Designing an antibody Fv against an SRPBCC family protein

We start with an antibody Fv whose VH and VL loops sit across the strands and neighbouring loops of an SRPBCC family protein from Pseudomonadota. Every structure and binding outcome here is a computed prediction, and nothing has been measured.

The target: MNKSAYACLSLLCLPLLSFAHGPTPQKAKESITINAPVAKVWDTVKQFSDIAHWHPDVKQSTGDGKHESGGTRTLTLQNGGQLVEELDFYSDKDHEYSYRLKTENAQAFPVSSYSITVQVLAGDTANNSTVLMKSRFYRGDTSNTPPANLTDEAAVNAMVSFFKNGLTGLKGTVEK

The starting design: VH: QITLKESGPTLVKPTQTLTLTCTVSGFDLSSFLLHWIRQPPGKALEWLGVILDSGIKVYNAAFMSRLTITKDNSKNQVVLTMNNMDPVDTATYYCARSRALFTAFRYWGQGTLVTVSS VL: DIQMTQSPSSLSASVGDRVTITCKASQDVDDELAWYQQKPGKAPKLLIYDSNKRHTGVPDRFSGSGYGTDFTFTISSLQPEDIATYFCQQYDDDPFTFGQGTKLEIK

The two are predicted to dock like this:
């Protein structure tokens, strides 16, 4: 019969931890099956600076042509905004690379400090492949009270849409 | 040749502020992340935090009230400041490099033992 | 915080033996798990990343497997130089957390 006193103390002990640590990291992961062998899919994806050839949200892409850690590209998105990205890891052998956002532009893309990994994996047969894109990131405004266009939800929606549109475009390009 | 080296005091009194410097060479500091990680004697490693080039500070909540990490790319240095040291903070302190925030720690400094006692 | 639980806490084996160490995460970490080797007085050394990928220069006798919450690290044929503490680490979410380690000794 001692539970009523603990109930009152429980309400007083609920913490307001809005500043316990920095912004919460978000993640996104999307994949698609492409009806082509890994080598054919990788021949398209491996060209880091050539993403505008297959990704419909990218109007233009330029880069230094380096397929190694430190290689860079600049994306011009269909909205005209620019993002600068830098390779962290590139493996022609494993059909995989990872890169990060180097210069933030929340007005162009409402995501900050993102990293992205792209993998081309064997499918169920020698004639199909799975392409995987995954990311970790933060919302575009990392304050405790972000505006509606720079929230966690806005960042997740933007990254997921970017992945889905890109993977669909890649499938269409490679399967031609 | 990639190197990371921790430097600073090895003995600190309770309540004092610890400042450790990680000095790097063999790579462009602006292109990688340097994390601070510690290992109390006989215990598991504890990740302390990192600062991103954007200025975003990613700190372990258990330490964030006492912790500051700063980065000076022109000096190839990352500095850990930890206030109000206590004997339980006795540990070997490491800096470690990752390619990105959510990747493994591929390169580590040799570590520096910091003892907190009267 | 994601808690990493290793088993066993210590292990004694003979040269040539197959050694298996497990790591369990309190939440799904996909494949974002690494295995490290730490010799006394030395910094950790990365062996396995992304659950099953060997880091550059790591001998083939070291391997990893698993996805989600349950992970396994294996040394296929134990060598005398493999005396060390081995531990896992997740990097799916901050704070990045480490297992308490498995101390490996040779009989």
């Amino acid at each position: 019969m001692n539970k009523s006193a603990y109930a009152c103390l429980s309400l007083l002990c609920l913490p307001l931890l809005s500043f316990a640590h920095g912004p919460t990291p978000q993640k996104a992961k999307e994949s698609i099956t492409i009806n082509a062998p890994v080598a054919k899919v990788w021949d398209t994806v491996k060209q880091f600076s050539d993403i505008a050839h297959w990704h419909p949200d990218v109007k233009q892409s330029t880069g230094d042509g380096k397929h190694e850690s430190g290689g860079t590209r600049t994306l011009t998105l269909q909205n005209g905004g620019q993002l600068v990205e830098e390779l962290d890891f590139y493996s022609d052998k494993d059909h995989e690379y990872s890169y990060r956002l180097k210069t933030e532009n929340a007005q162009a893309f409402p995501v900050s400090s993102y990293s992205i990994t792209v993998q081309v994996l064997a499918g169920d047969t020698a004639n199909n492949s799975t392409v995987l894109m995954k990311s970790r990131f933060y919302r575009g405004d990392t304050s405790n009270t972000p505006p509606a266009n720079l929230t966690d939800e806005a960042a997740v929606n933007a990254m997921v849409s970017f992945f889905k549109n890109g993977l669909t475009g890649l499938k269409g390009t490679v399967e031609k | 040749q990639i190197t990371l080296k921790e430097s600073g005091p090895t003995l600190v009194k309770p309540t004092q502020t610890l400042t450790l410097t990680c000095t790097v060479s063999g790579f462009d500091l602006s292109s990688f992340l340097l994390h601070w990680i510690r290992q109390p004697p006989g215990k598991a490693l504890e990740w302390l935090g990192v600062i991103l080039d954007s200025g975003i500070k990613v700190y372990n909540a258990a330490f964030m009230s006492r912790l500051t990490i700063t980065k000076d790319n022109s000096k190839n240095q990352v500095v850990l400041t930890m206030n109000n040291m206590d004997p339980v903070d006795t540990a070997t302190y490491y800096c470690a490099r990752s390619r990105a925030l959510f990747t493994a720690f591929r390169y580590w400094g040799q570590g520096t033992l910091v003892t907190v006692s009267s | 915080d994601i808690q990493m639980t290793q088993s066993p806490s210590s292990l004694s084996a003979s040269v040539g033996d197959r050694v298996t160490i497990t790591c369990k995460a309190s939440q799904d970490v996909d494949d974002e798990l690494a295995w490290y080797q730490q010799k006394p007085g030395k910094a950790p050394k990365l062996l396995i990343y992304d659950s099953n990928k060997r880091h550059t220069g790591v001998p083939d006798r070291f391997s990893g497997s698993g996805y989600g919450t349950d992970f396994t690290f294996t040394i296929s044929s134990l060598q005398p130089e493999d005396i060390a503490t081995y531990f896992c680490q997740q990097y799916d979410d901050d704070p990045f957390t480490f297992g308490q380690g498995t101390k490996l000794e040779i009989k």

Numbering runs sequentially along each chain. Binder residues carry a VH or VL label, and unlabelled residues are the target's. VL offers acidic side chains to Lys27, Lys134 and Arg136. VH meets Arg100 through CDR-H1 and CDR-H2, while CDR-H3 rests against Pro25, Asp88, Phe89, Arg136 and Tyr138. Each candidate is built on, and compared with, the best design so far, which we call the baseline.

Our first candidate combines VH S31D, VH R99L and VL D94L. The serine hydrogen-bonds to Glu86 and Arg100, the arginine lies against Asp88 and Phe89, and the aspartate touches Pro25. The set is expected to make little difference, so the baseline stays. VH Asp31 pairs with Arg100 but sits near the like-charged Glu86, and the leucines keep Asp88 and Pro25. With VH Asp53 losing its own bridge to Arg100, gains and losses may cancel.

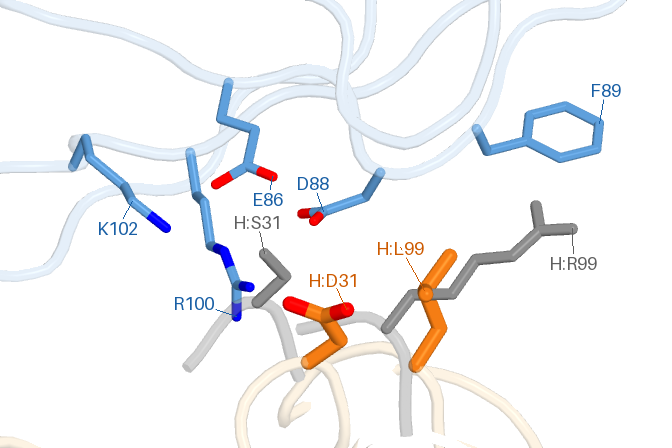
VH R99L and S31D near Glu86, Asp88 and Arg100, with old side chains gray, new ones orange and target residues blue. Throughout, dashed lines are the polar contacts of just the one model drawn; only those that persist from model to model count as bonds in the text.

Next is VH I56N, at a CDR-H2 isoleucine that leans on Thr142. This is expected to hurt. The candidate cannot be placed reliably on the target, so we have no contacts to explain why.

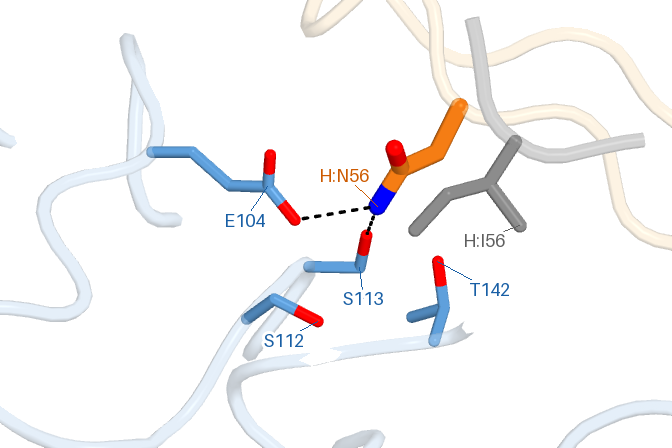
VH I56N beside the target's Ser113 and Thr142.

In the same loop, VH V58N replaces a valine that only grazes Tyr138. It is expected to help greatly, and it becomes the baseline. The asparagine also only grazes Tyr138. Elsewhere, VL Asp30 gains a salt bridge to Lys29 and VH Ser31 loses its bond to Glu86, which hardly explains so large a gain.

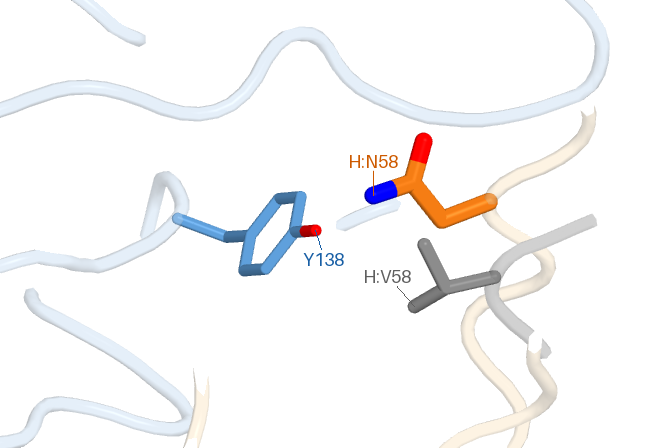
VH V58N beside the target's Tyr138.

Now take VH I56Y, Y59H and F102W together. In this baseline the isoleucine touches Pro23, Tyr138 and Thr142, the tyrosine His21, and the phenylalanine Pro25 and Arg136. We expect the combination to hurt badly. No dependable binding arrangement emerges. The larger rings may crowd the interface, but we cannot blame any one mutation.

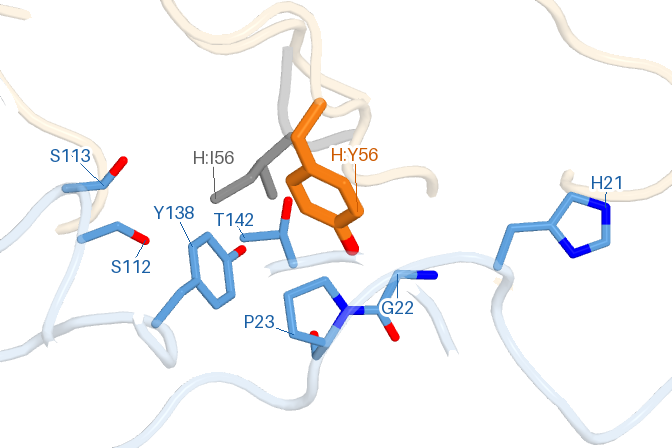
VH I56Y among the target's Pro23, Tyr138 and Thr142.

Another candidate joins VH R99L to VL E32Y and F96Y. The arginine contacts Asp88 and makes a backbone hydrogen bond to Arg100, the glutamate pairs with Lys134 and Arg136, and the phenylalanine has no lasting contact. These are expected to help, and all three go forward. VH Leu99 keeps the arginine's contacts without placing a positive charge near Arg100, a plausible benefit. VL Tyr32 lies against Arg136, while VL Tyr96 finds no steady partner. VH Asn58 now bonds to Tyr138, and VL Asp30 picks up Lys134.

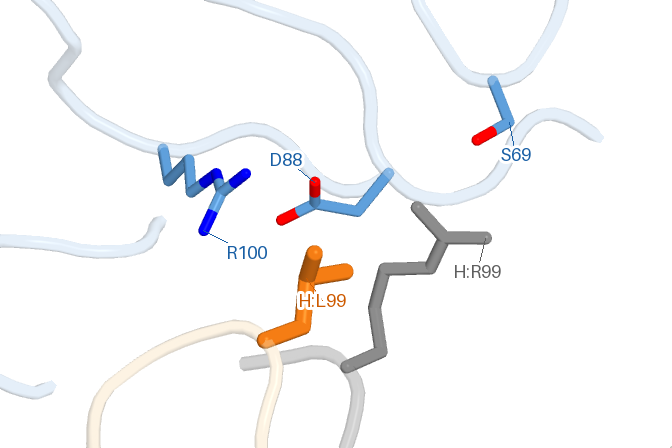
VH R99L with the target's Ser69, Asp88 and Arg100.

Consider VH S31D, VH I56D and VL Y32D. The serine brushes Arg100, the isoleucine rests on Pro23 and Thr142, and the tyrosine on Arg136. Together they are expected to hurt a great deal. There is no trustworthy pose to inspect, so excess negative charge is only a guess at the cause.

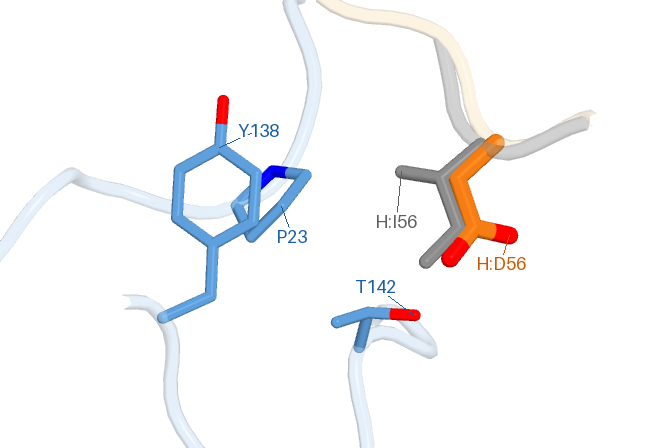
VH I56D, laid onto the earlier design's pose, near Pro23, Tyr138 and Thr142.

What about VH S31D alone, at that CDR-H1 serine brushing Arg100? It is expected neither to help nor to hurt, and we keep the baseline. The aspartate gains a salt bridge to Lys102 and a backbone hydrogen bond to Arg100. Perhaps these only repay the cost of taking a charge partly out of water.

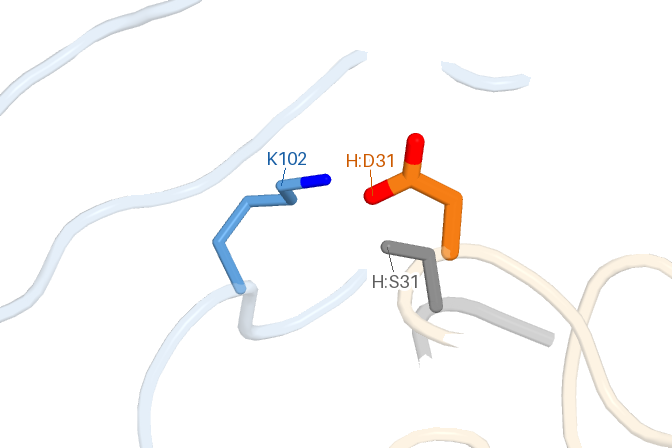
VH S31D beside the target's Lys102.

We turn to VH L99G, VH A100H and VL Y32E. The leucine contacts Asp88 and Arg100, the alanine scarcely reaches Arg100, and the tyrosine covers Arg136. This set is expected to hurt. The histidine meets Asp88 and the glutamate pairs with Lys27 and Arg136, but the glycine holds nothing steadily, and VH Asn58 lets go of Tyr138. The new charge pairs may not make up for the lost packing.

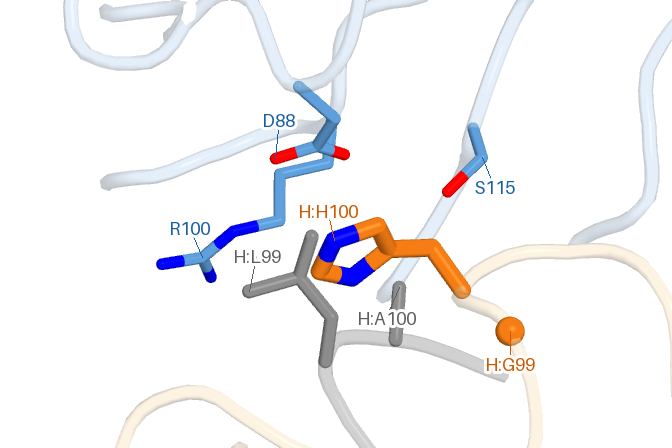
VH A100H and L99G near the target's Asp88, Arg100 and Ser115.

Then come VH L99E, VH L101W and VL D31Y. The first leucine meets Asp88 and Arg100, the second Ser113 and Tyr138, and the aspartate pairs with Lys134. The expectation is that they hurt severely. The glutamate keeps the backbone bond to Arg100 but leaves Asp88, possibly through repulsion. The tryptophan spreads over Ser115, Arg136 and Tyr138, and the tyrosine trades a salt bridge for a faint touch on Gln119. Any of these could contribute.

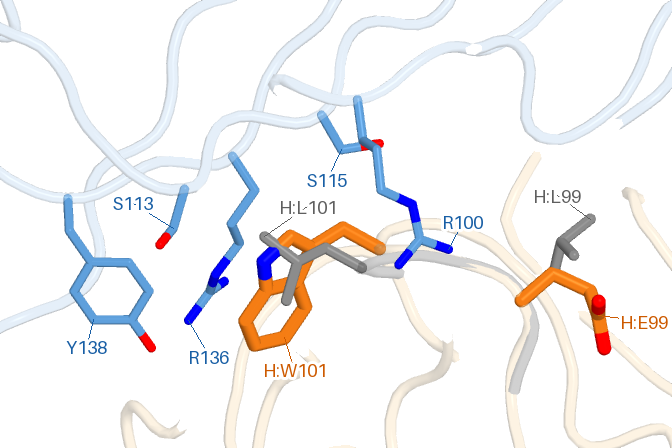
VH L101W and L99E near Arg100, Arg136 and Tyr138, with the old binder laid onto the new pose.

Our next candidate carries VH I56V, VH K57T and VL D30E. The isoleucine sits on Pro23 and Thr142, the lysine skims His21 through Pro23, and the aspartate bridges Lys29 and Lys134. Little change is expected, and none is kept. The replacements preserve those contacts, with the glutamate also reaching Arg136, so the interface probably sees much the same chemistry.

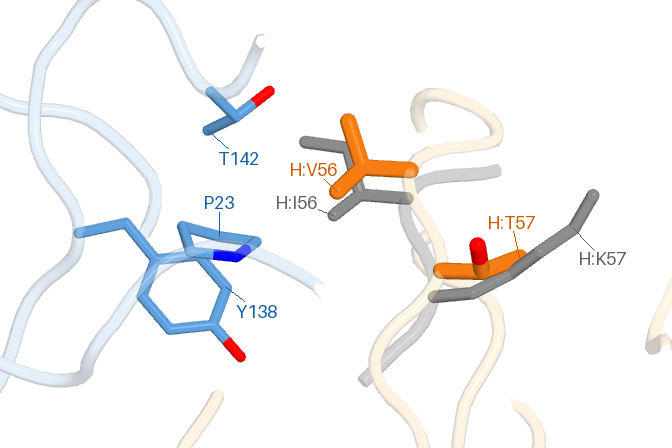
VH I56V and K57T near the target's Pro23, Tyr138 and Thr142.

VH K57T returns with VL Y32D and D94E. The lysine skims that same target loop, the tyrosine lies on Arg136, and the aspartate on Pro25. We expect this to hurt. The threonine makes a backbone bond with Gly22, the glutamate keeps Pro25, and VL Asp32 pairs with Arg136. However, VL Asp30 loses Lys134 and VH Leu99 loses Arg100. Every candidate restoring an acid at VL position 32 has fared worse, suggesting that tyrosine suits this already acidic loop, though the change is never isolated.

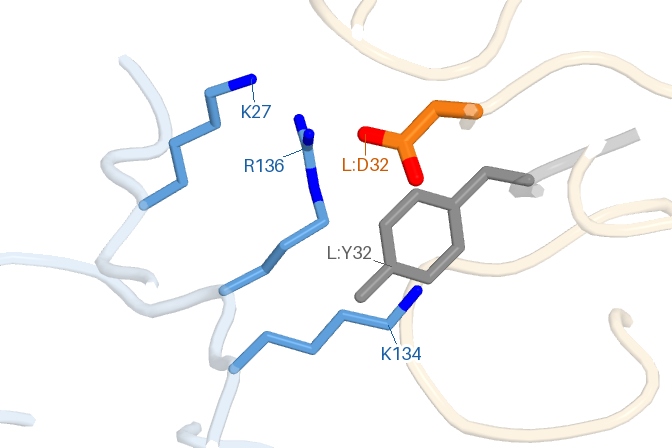
VL Y32D with the target's Lys27, Lys134 and Arg136.

VH L52Q changes a CDR-H2 leucine nestled against Tyr138. The mutation is expected to hurt greatly. The glutamine leaves the ring and hydrogen-bonds to Ser113, while VH Asn58 adds contacts with Pro23 and Tyr138. In this setting, the polar bond seems a poor exchange for the leucine's packing.

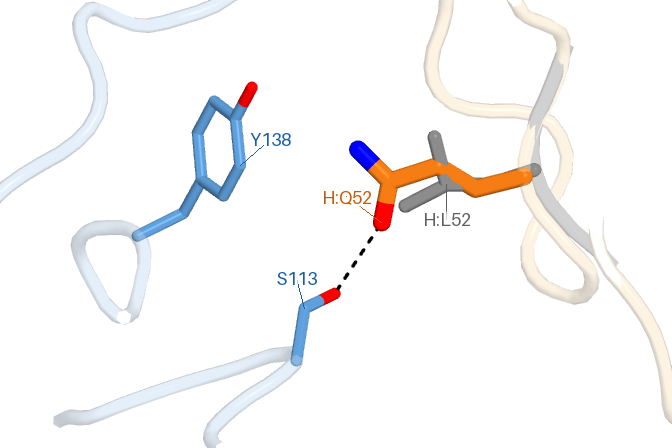
VH L52Q with the target's Ser113 and Tyr138.

Now we combine VH I56D, A100G and F102L. The isoleucine touches Pro23 and Thr142, the alanine just reaches Arg100, and the phenylalanine lies on Pro25 and Arg136. These are expected to help, giving us a new baseline. The Fv shifts. The aspartate keeps the isoleucine's contacts and adds hydrogen bonds to Thr142 and the Ser143 backbone, although the glycine and leucine touch little. VH Phe32, VH Leu33 and VH Leu52 settle onto Arg100, Tyr138 and Pro23, respectively. Since VH I56D also appeared in a much poorer candidate, the smaller CDR-H3 side chains may be what permits this fit.

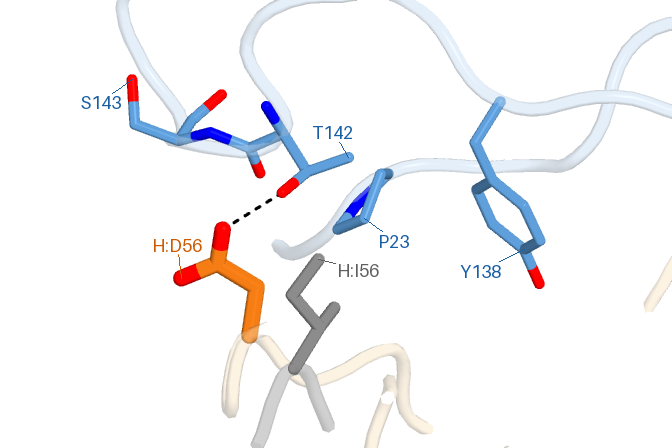
VH I56D among the target's Pro23, Tyr138, Thr142 and Ser143.

VH N58Y replaces an asparagine that now rests on Pro23 and hydrogen-bonds to its backbone. We expect it to hurt badly. The tyrosine touches Pro23, Ser113 and Tyr138 and bonds to Ser113, but the Fv moves again, undoing the packing just gained at VH positions 32, 33 and 52. The ring probably makes room for itself at its neighbours' expense.

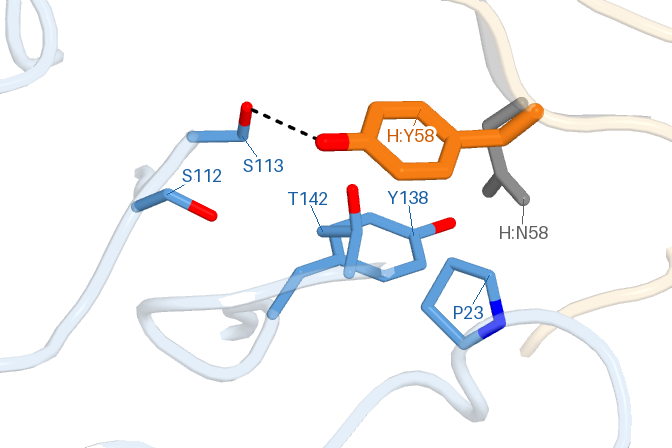
VH N58Y near Pro23, Ser113 and Tyr138, with the old binder laid onto the new pose.

Take VH G100N, VH L101F and VL Y96F. The glycine grazes Asp88 and Ser115, and the tyrosine grazes Pro25 and Arg136. The leucine sits among Ser113, Tyr114 and Arg136 through Tyr138, with a backbone bond to Ser115. The expected effect is about neutral, so the baseline holds. VH Asn100 meets Asp88, VH Phe101 occupies the leucine's site, and VL Phe96 meets Pro25. The loss of salt bridges from VL to Lys29 may offset the added packing.

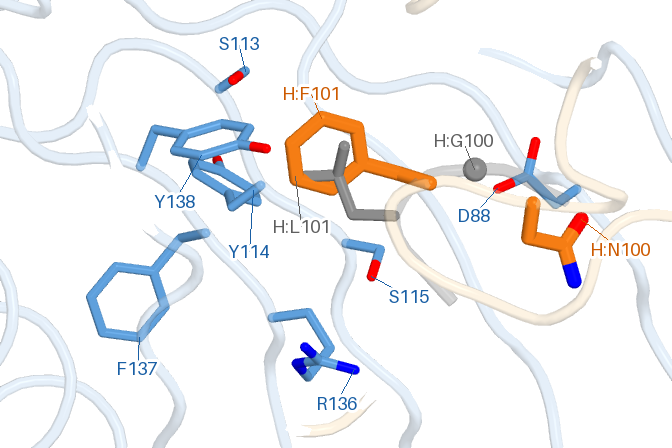
VH L101F and G100N near the target's Asp88, Ser115, Arg136 and Tyr138.

Next we have VH S31D, L33E and L52Q. The serine brushes Arg100, both leucines touch Tyr138, and VH Leu52 also meets Pro23 and Thr142. The trio is expected to help and becomes the baseline. The aspartate pairs with Lys102, and the glutamate hydrogen-bonds to Tyr138. This time the glutamine stays against Tyr138, bonding to it and to the Pro23 backbone. The shifted pose or its new neighbours may let it add hydrogen bonds without giving up the ring, though no single mutation can take the credit.

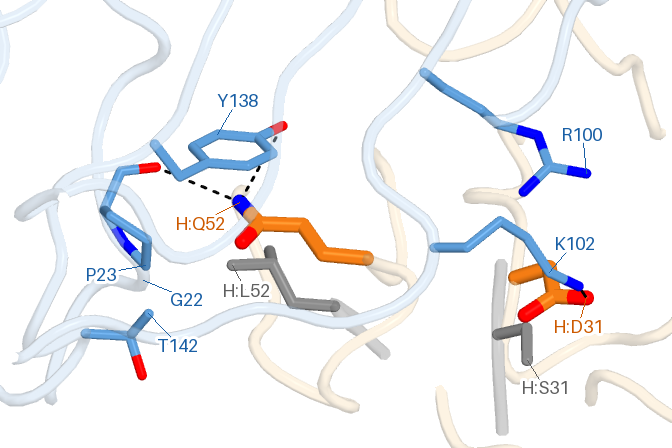
VH L52Q and S31D near the target's Pro23, Lys102 and Tyr138.

VH L99R restores the original arginine where leucine lies against Asp88 and Phe89. This is expected to hurt a great deal. The arginine forms salt bridges with Glu86 and Asp88 and bonds to Ser69, but it comes close to the positive Arg100. Meanwhile, VH Glu33 loses its bond to Tyr138 and VH Gln52 loses Pro23. Repulsion and these disturbances probably outweigh the new bridges.

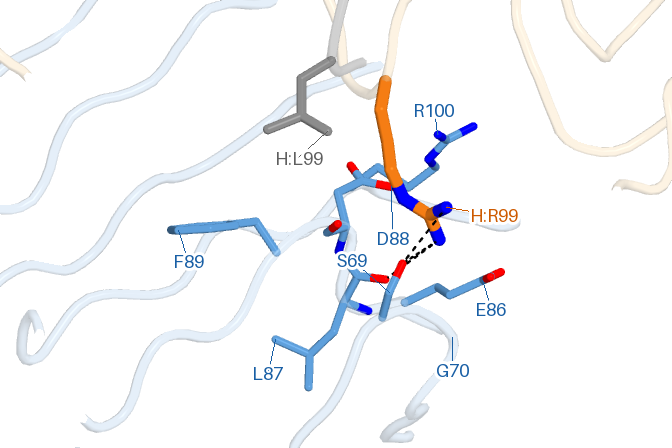
VH L99R among the target's Glu86, Asp88, Phe89 and Arg100.

The best design therefore carries VH S31D, L33E, L52Q, I56D, V58N, R99L, A100G and F102L, with VL E32Y and F96Y. Together these are expected to help greatly relative to the start, and the interface is modelled with confidence.

The final design: VH: QITLKESGPTLVKPTQTLTLTCTVSGFDLSDFELHWIRQPPGKALEWLGVIQDSGDKNYNAAFMSRLTITKDNSKNQVVLTMNNMDPVDTATYYCARSLGLLTAFRYWGQGTLVTVSS VL: DIQMTQSPSSLSASVGDRVTITCKASQDVDDYLAWYQQKPGKAPKLLIYDSNKRHTGVPDRFSGSGYGTDFTFTISSLQPEDIATYFCQQYDDDPYTFGQGTKLEIK

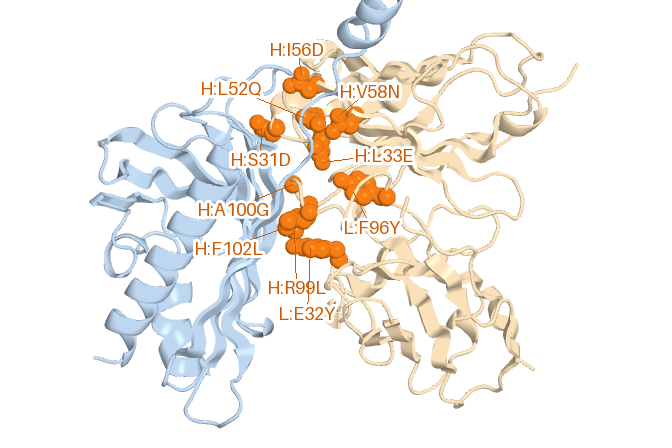
The whole final complex, with the target pale blue, the binder pale orange and side chains that differ from the start as orange spheres.

So what does this target want? In CDR-H3, the predictions favor leucine at VH 99 against Asp88 and Phe89, and a hydrophobic residue at VH 101, leucine or perhaps phenylalanine, across the strands bearing Ser113 and Tyr138. They favor asparagine at VH 58, beside the loop from His21 to Pro23. Polar side chains at VH 33, 52 and 56, bonding to Tyr138, Pro23 and Thr142, are favored only in combination, with smaller residues at VH 100 and 102. On VL, they favor acids at 30, 31, 50 and 92 facing Lys27, Lys29 and Lys134, a tyrosine at 32 among them, and lysine at 53 opposite Glu96.

The predictions argue against arginine at VH 99 in the final setting, a bulky ring at VH 58, giving up the packing of VH 52 on Tyr138 and, less certainly, an acid at VL 32. A new salt bridge alone is a poor guide to predicted binding here, so judge each mutation by what happens to its neighbours too.